Side-chain swaps in an antibody Fv against a Stenotrophomonas helix-turn-helix protein

The target was a helix-turn-helix domain-containing protein from Stenotrophomonas: MLTEFGKALRKLRIDFSLTLGGLGELLGVSAAFLSAVETGRKPVPSNLLAKLQSQLPIGQETLRSLEVAAAKQMNEVVVGLGSQRNDRARELAVAFARRFDTMDAEEVEKMFAQLDKLK

The starting Fv, numbered sequentially along each chain, was: VH: EVQLVQSGAEVKKPGSSVKVSCKASGGSLRRSAISWVRQAPGQGLEWMGGIFPIEDITNYAQKFQGRVTITADESTSTAYMELSSLRSEDTAVYYCARWYLGTSPTYHLFFSWGQGTLVTVSS VL: NFMLTQPHSVSESPGKTVTISCTRSSGSIGDRLVYWYQQRPGSAPTTVIYRDNERPSGVPDRFSGSIDSSSNSASLTISGLKTEDEADYYCQSHESGLFFMVFGGGTKLTVL

Predicted complex (target, then binder):
């Protein structure tokens, strides 16, 4: 049985005439690993979407759809701080990560509202 | 940098065949999707077919099915397009175009084009 | 299978701005990236916009690309027109597979 992300990934690779083996070769992972991601036996790696975007001409609508589906199957999201020069912004990232596990649904919606304001 | 160098111009008689080569530099031909595109005088760009060595796939536009053969030789980094049963309307500039699937953002920016090969079919 | 439709020709004066449209017939324009090529007589096409709105090195910033989901189209905009911009312009997207290129019919830009 395929997860929501698994269905989207399979559709994507078929649309680009890629087998699991071919896509695995492009991404530097095994076909077995990709099959496990498609069936939900493995989480979506945090860098998988960036790798897909760098290899395939995925349009913005398709990319957004993949991101939504992937979020449901990720164990982690990585926020790179190397280019951030604002120490307070770096502190915010660490504080957010620490607080995230305990956010309830109301707090999550408030955060979405704040992010929408930032544009 | 990726460059595609095509074979030289050819003059052919109707009913004969032409084989155009496209030598790629930079990156592996295996990690390339190679398209062949032609342009008749005063006309637009017309996709003819392509080859994707990772999946061992070759596909042709229906207009050219049965007359075109596209191959790749990874050992010489050269792709080929052969068009048979030539007619006067096959007079065109033939281009190869390469999509490279490397890990560097530079290699994934866009198709690289060969310089074009003029094929003239005249009786 | 979809088609990309461009106007046959556009013209505008030096220093002005022109926009060339590229309308997709079925499915969403946002499903695949759009590319724009410039072709001068006797030359191979060269890329002026890739990945919808990015410019290769060496292409002036007066060239820009955009996507409009509501009209299901892509656009190439050239501001501050110069006589050297006179050329044919093609949009291109992917159908199924990486090597399946779908081209617009091309637009002849005349700079008067």

All structures and effects on binding were computed, not measured.

The first variant, VH T103S, was predicted to bind about as well as the starting design, which remained the baseline. The threonine in CDR-H3 only grazed target Q55, and serine found no steady partner, so there was probably little to lose here.

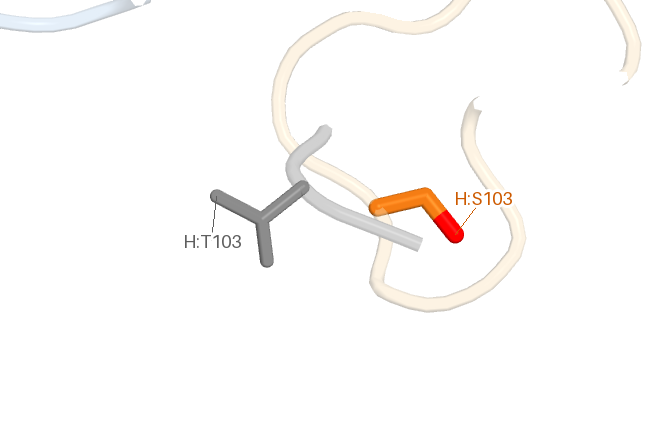
VH T103S, with the old side chain (gray) overlaid on the new (orange) and no target residue (blue in other close-ups) near enough to draw. Only one of the repeated predictions is pictured each time, with dashes for its possible hydrogen bonds; the text counts only contacts that most of the models share.

With VH I57R and VH T103N in place, predicted binding was about the same, and neither swap was kept. Arginine in CDR-H2 lay against target S17 as isoleucine had and added a hydrogen bond to its backbone. Asparagine, like threonine, merely brushed target Q55.

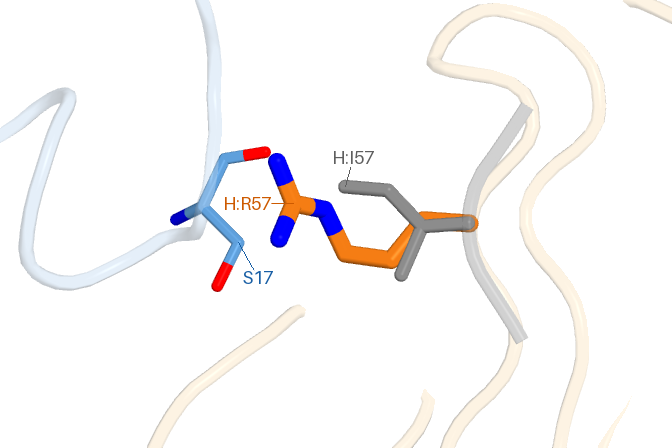
VH I57R beside target S17.

Making VH R30S and VL G30K lowered predicted binding. In the baseline, VH R30 formed a salt bridge with target E25, and VL G30 made backbone hydrogen bonds with target Q60 and E61. The variant could not be placed reliably, so its contacts offered no explanation, and both swaps were dropped.

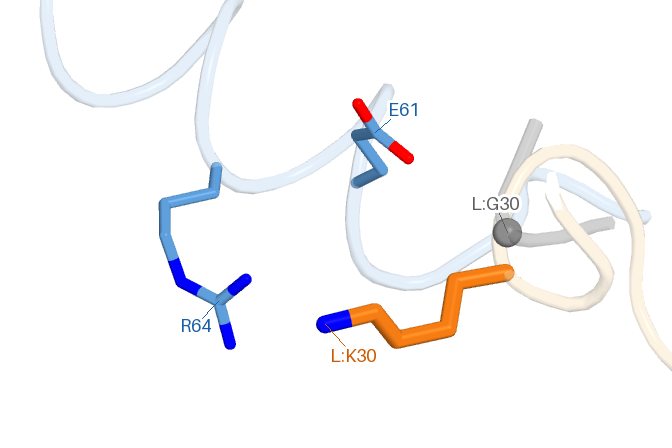
VL G30K with target E61 and R64.

The variant carrying VH T103Y and VL G30L was predicted to be a weaker binder and was set aside. Tyrosine reached target L26, L27 and G28, while leucine kept the glycine's backbone bonds and rested against target Q60 and E61. However, hydrogen bonds from VL L33 to target P57 and VL S69 to target E61 disappeared. Replacing glycine may have disturbed CDR-L1, though neither swap was tested alone.

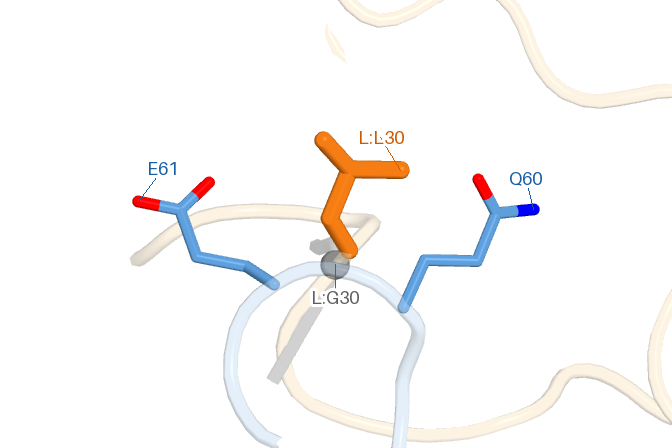
VL G30L with target Q60 and E61.

With VH R31N, the Fv was expected to bind much as before, and the baseline stood. Arginine had leaned on target L26 and hydrogen-bonded to the backbone of target E25 and L26. Asparagine held none of these contacts, which suggested that they contributed little.

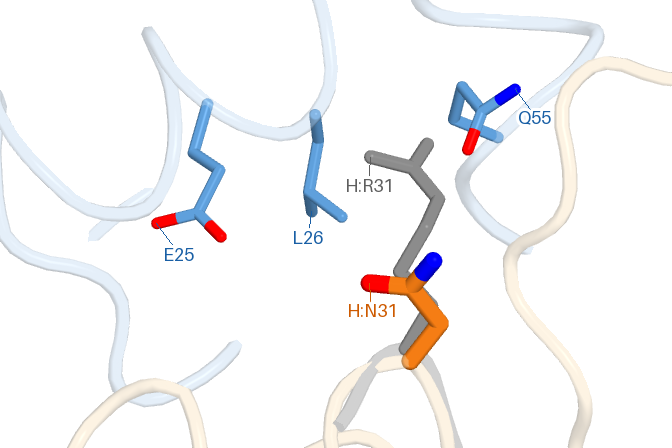
VH R31N with target E25, L26 and Q55.

Introducing VH R30H and VL R51S left predicted binding about level, so neither was retained. Histidine replaced the salt bridge to target E25 with a hydrogen bond, perhaps an adequate substitute. VL R51 had only skimmed target Q53, and serine made no lasting contact.

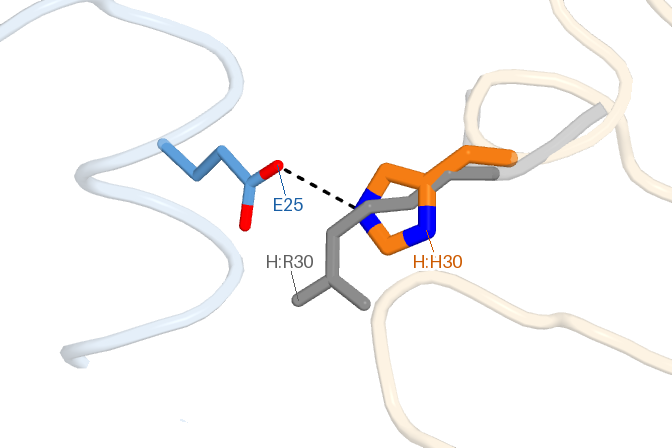
VH R30H beside target E25.

The VH G102S variant was computed to be roughly equivalent and was not adopted. The glycine's backbone hydrogen bond to target Q55 gave way to glancing contact with target S54 and Q55. Neighbouring VH L101 now pressed against that glutamine, possibly offsetting the loss.

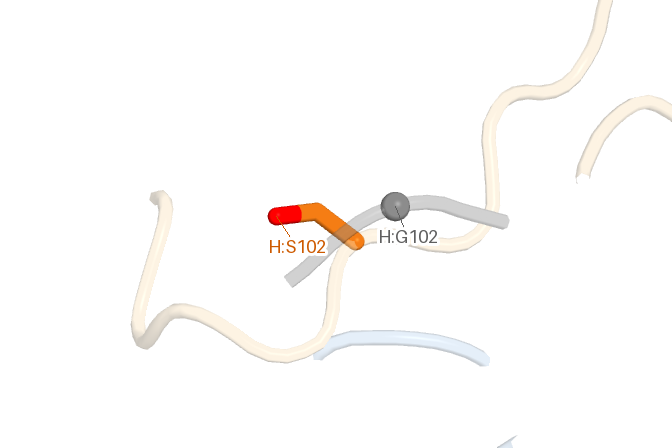
VH G102S, with no target residue close enough to draw.

With VL D31Y and VL L98R together, modelled binding hardly moved, and the baseline was unchanged. Tyrosine kept the backbone bonds to target G59 and T62, removed a negative charge near target E61, and packed against that glutamate. Arginine gave up the leucine's hydrophobic packing with target F16, L56 and P57. A gain and a loss may have cancelled, or both swaps may have mattered little.

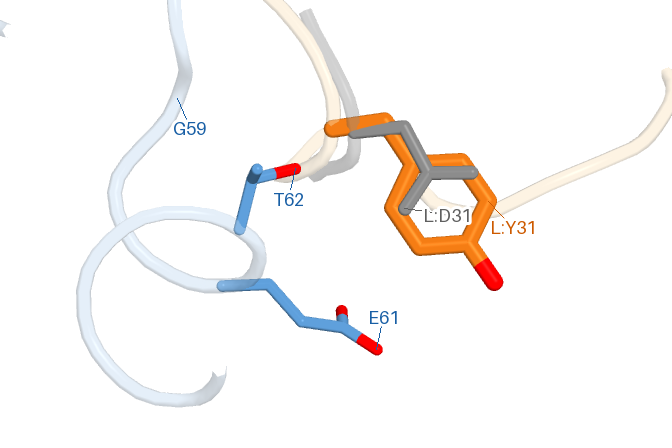
VL D31Y with target G59, E61 and T62.

Making VH R31E and VL G97Y sent predicted binding sharply down, and both were discarded. No trustworthy pose emerged, leaving only the old contacts as clues. VH R31 had bonded to the backbone of target E25, whose charge could repel a glutamate. VL G97 had bonded backbone to backbone with target D15, where a tyrosine might not fit.

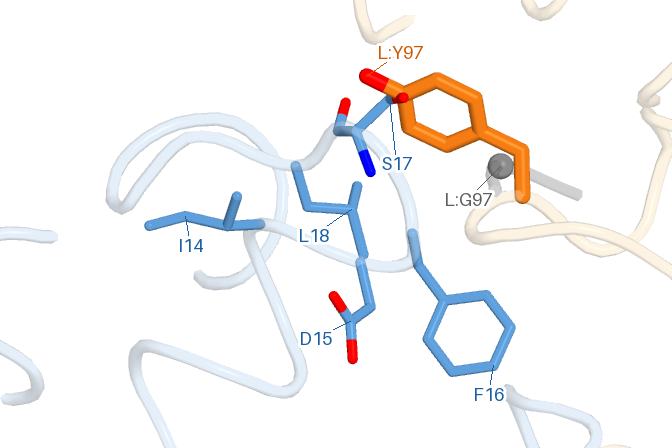
VL G97Y laid onto the baseline pose, with target I14, D15, F16, S17 and L18.

The variant combining VL D31S and VL L33D was predicted to bind better and became the baseline. Serine removed the like charge near target E61, keeping the backbone bond to target T62 but losing that to G59. Aspartate preserved the leucine's contacts with target P57 and traded packing on target I58 for a hydrogen bond to the G59 backbone. VL Y35 also settled against target P57, and VH L101 against target Q55. Relief of repulsion was a plausible cause, but the swaps could not be credited separately.

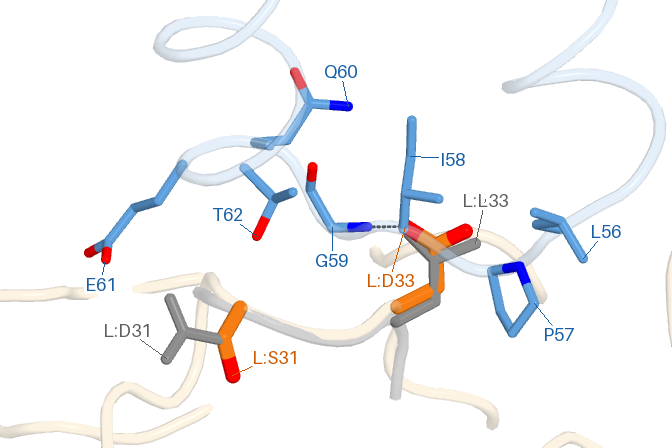
VL D31S and VL L33D with the target stretch from L56 to T62.

With VL D33S added, the Fv was expected to bind better again, and this swap was carried forward. Serine kept the contacts with target P57 and bonded to the backbone of target I58 instead of G59, while VL S31 regained its backbone bond to target G59. A small, neutral hydroxyl probably suited this loop's backbone carbonyls better than a carboxylate, which is costly to strip of water.

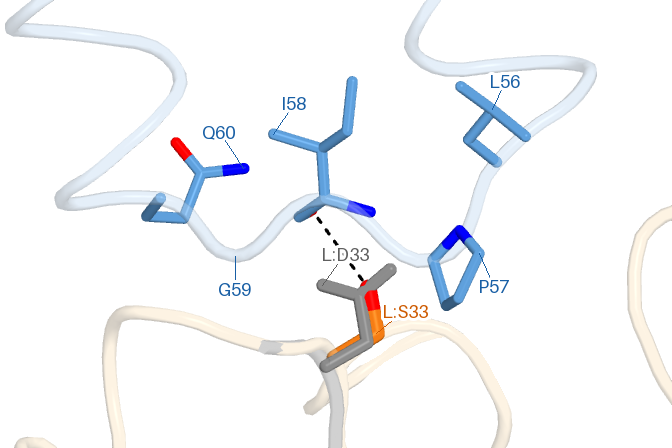
VL D33S with the target stretch from L56 to Q60.

Introducing VH W99L and VH T103S raised predicted binding, and both joined the baseline. Tryptophan had covered target L56 and P57 and bonded to the backbone of target Q55. Leucine touched only P57, but VH L101 and VH L109 now reached target L56, and VH L109 also met P57. VH S103 only brushed target Q55. The smaller leucine may have let CDR-H3 settle around this hydrophobic patch. T103S alone had changed little on an earlier baseline, which pointed toward W99L without isolating it.

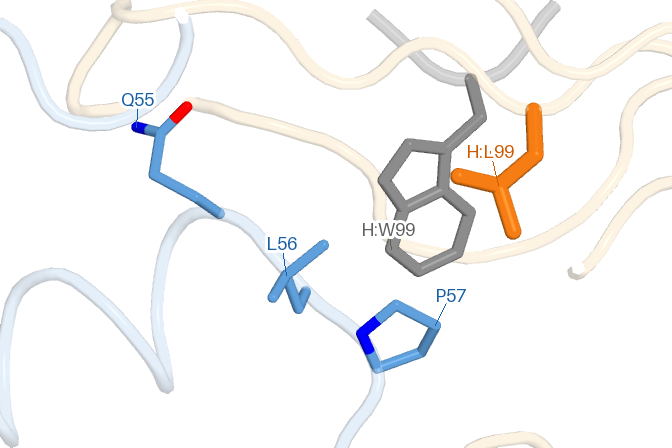
VH W99L with target Q55, L56 and P57.

The variant with VL R32L and VL H94L was computed to bind less well and was not kept. Leucine at VL 32 lay against target D15 and F16 but could not reproduce the arginine's salt bridge to D15. At VL 94, the histidine's packing against target F16 dwindled to a light touch on F16 and P57. Either loss could have contributed.

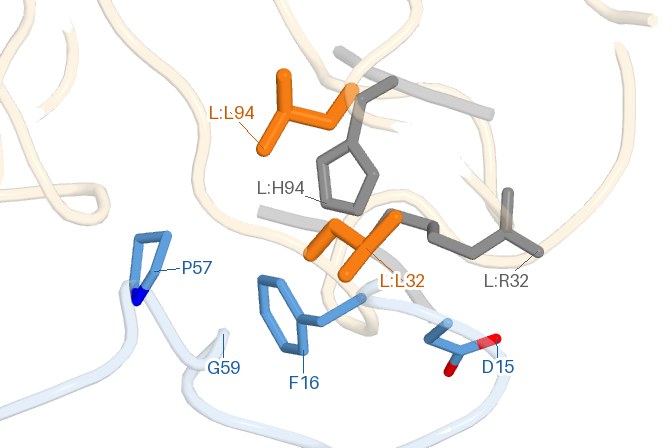
VL R32L and VL H94L with target D15, F16, P57 and G59.

With VL S33D, predicted binding was far worse, so serine stayed. Serine had hydrogen-bonded to the backbone of target P57. Aspartate still contacted that proline, and CDR-L1 even gained backbone bonds, but packing was lost between VH I54 and target G22, VH L101 and target L56, and VH L109 and target P57. Accommodating the charge may have shifted VH. The result agreed with the earlier D33S comparison, and showed that a residue arriving in a favourable pair need not be the best choice for its position.

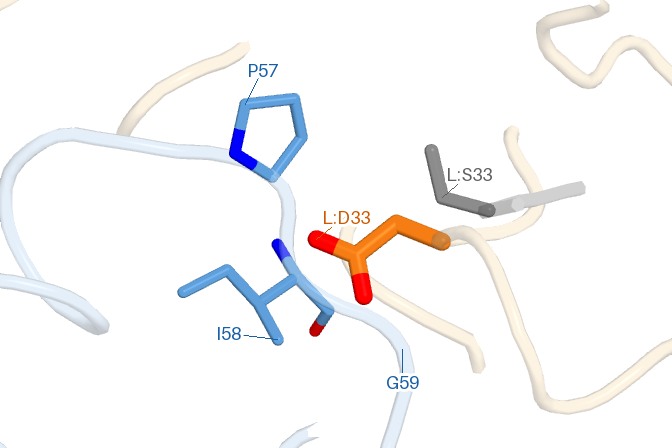
VL S33D with target P57, I58 and G59.

The best design overall carried VH W99L, VH T103S, VL D31S and VL L33S. It was predicted to bind far better than the start, with moderate confidence in its modelled interface. Its sequence was: VH: EVQLVQSGAEVKKPGSSVKVSCKASGGSLRRSAISWVRQAPGQGLEWMGGIFPIEDITNYAQKFQGRVTITADESTSTAYMELSSLRSEDTAVYYCARLYLGSSPTYHLFFSWGQGTLVTVSS VL: NFMLTQPHSVSESPGKTVTISCTRSSGSIGSRSVYWYQQRPGSAPTTVIYRDNERPSGVPDRFSGSIDSSSNSASLTISGLKTEDEADYYCQSHESGLFFMVFGGGTKLTVL

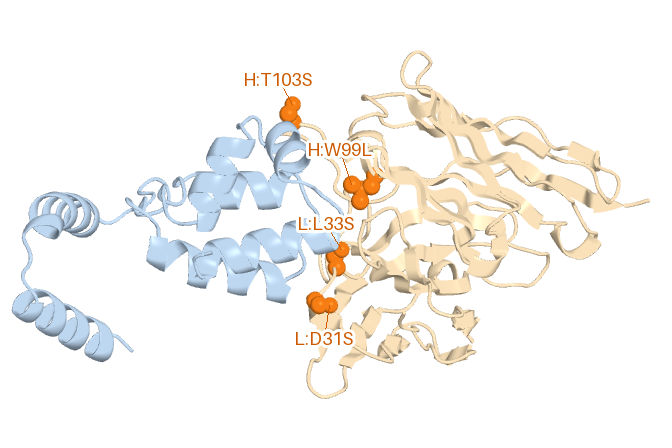
The whole final complex, with the target pale blue, the binder pale orange and side chains that differ from the start as orange spheres.

Taken together, the predictions favoured hydrophobic packing around target F16, L56 and P57, supplied by leucines at VH 99, 101 and 109 and VL 98. Along target P57 to T62, they favoured small, neutral CDR-L1 residues, most clearly serine over aspartate at VL 33, and more tentatively serine at VL 31. The best design also kept VL R32 paired with target D15 and VL H94 against target F16. VH F52, I54 and E55 held the target region from L18 to L26, although they were never varied. VH 30, 31, 57, 102 and 103 each tolerated at least one swap.

The predictions argued most directly against aspartate at VL 33. On the weaker evidence of paired swaps, they also discouraged bulky replacements for VL G30 and G97, glutamate at VH 31, and leucines at VL 32 and 94.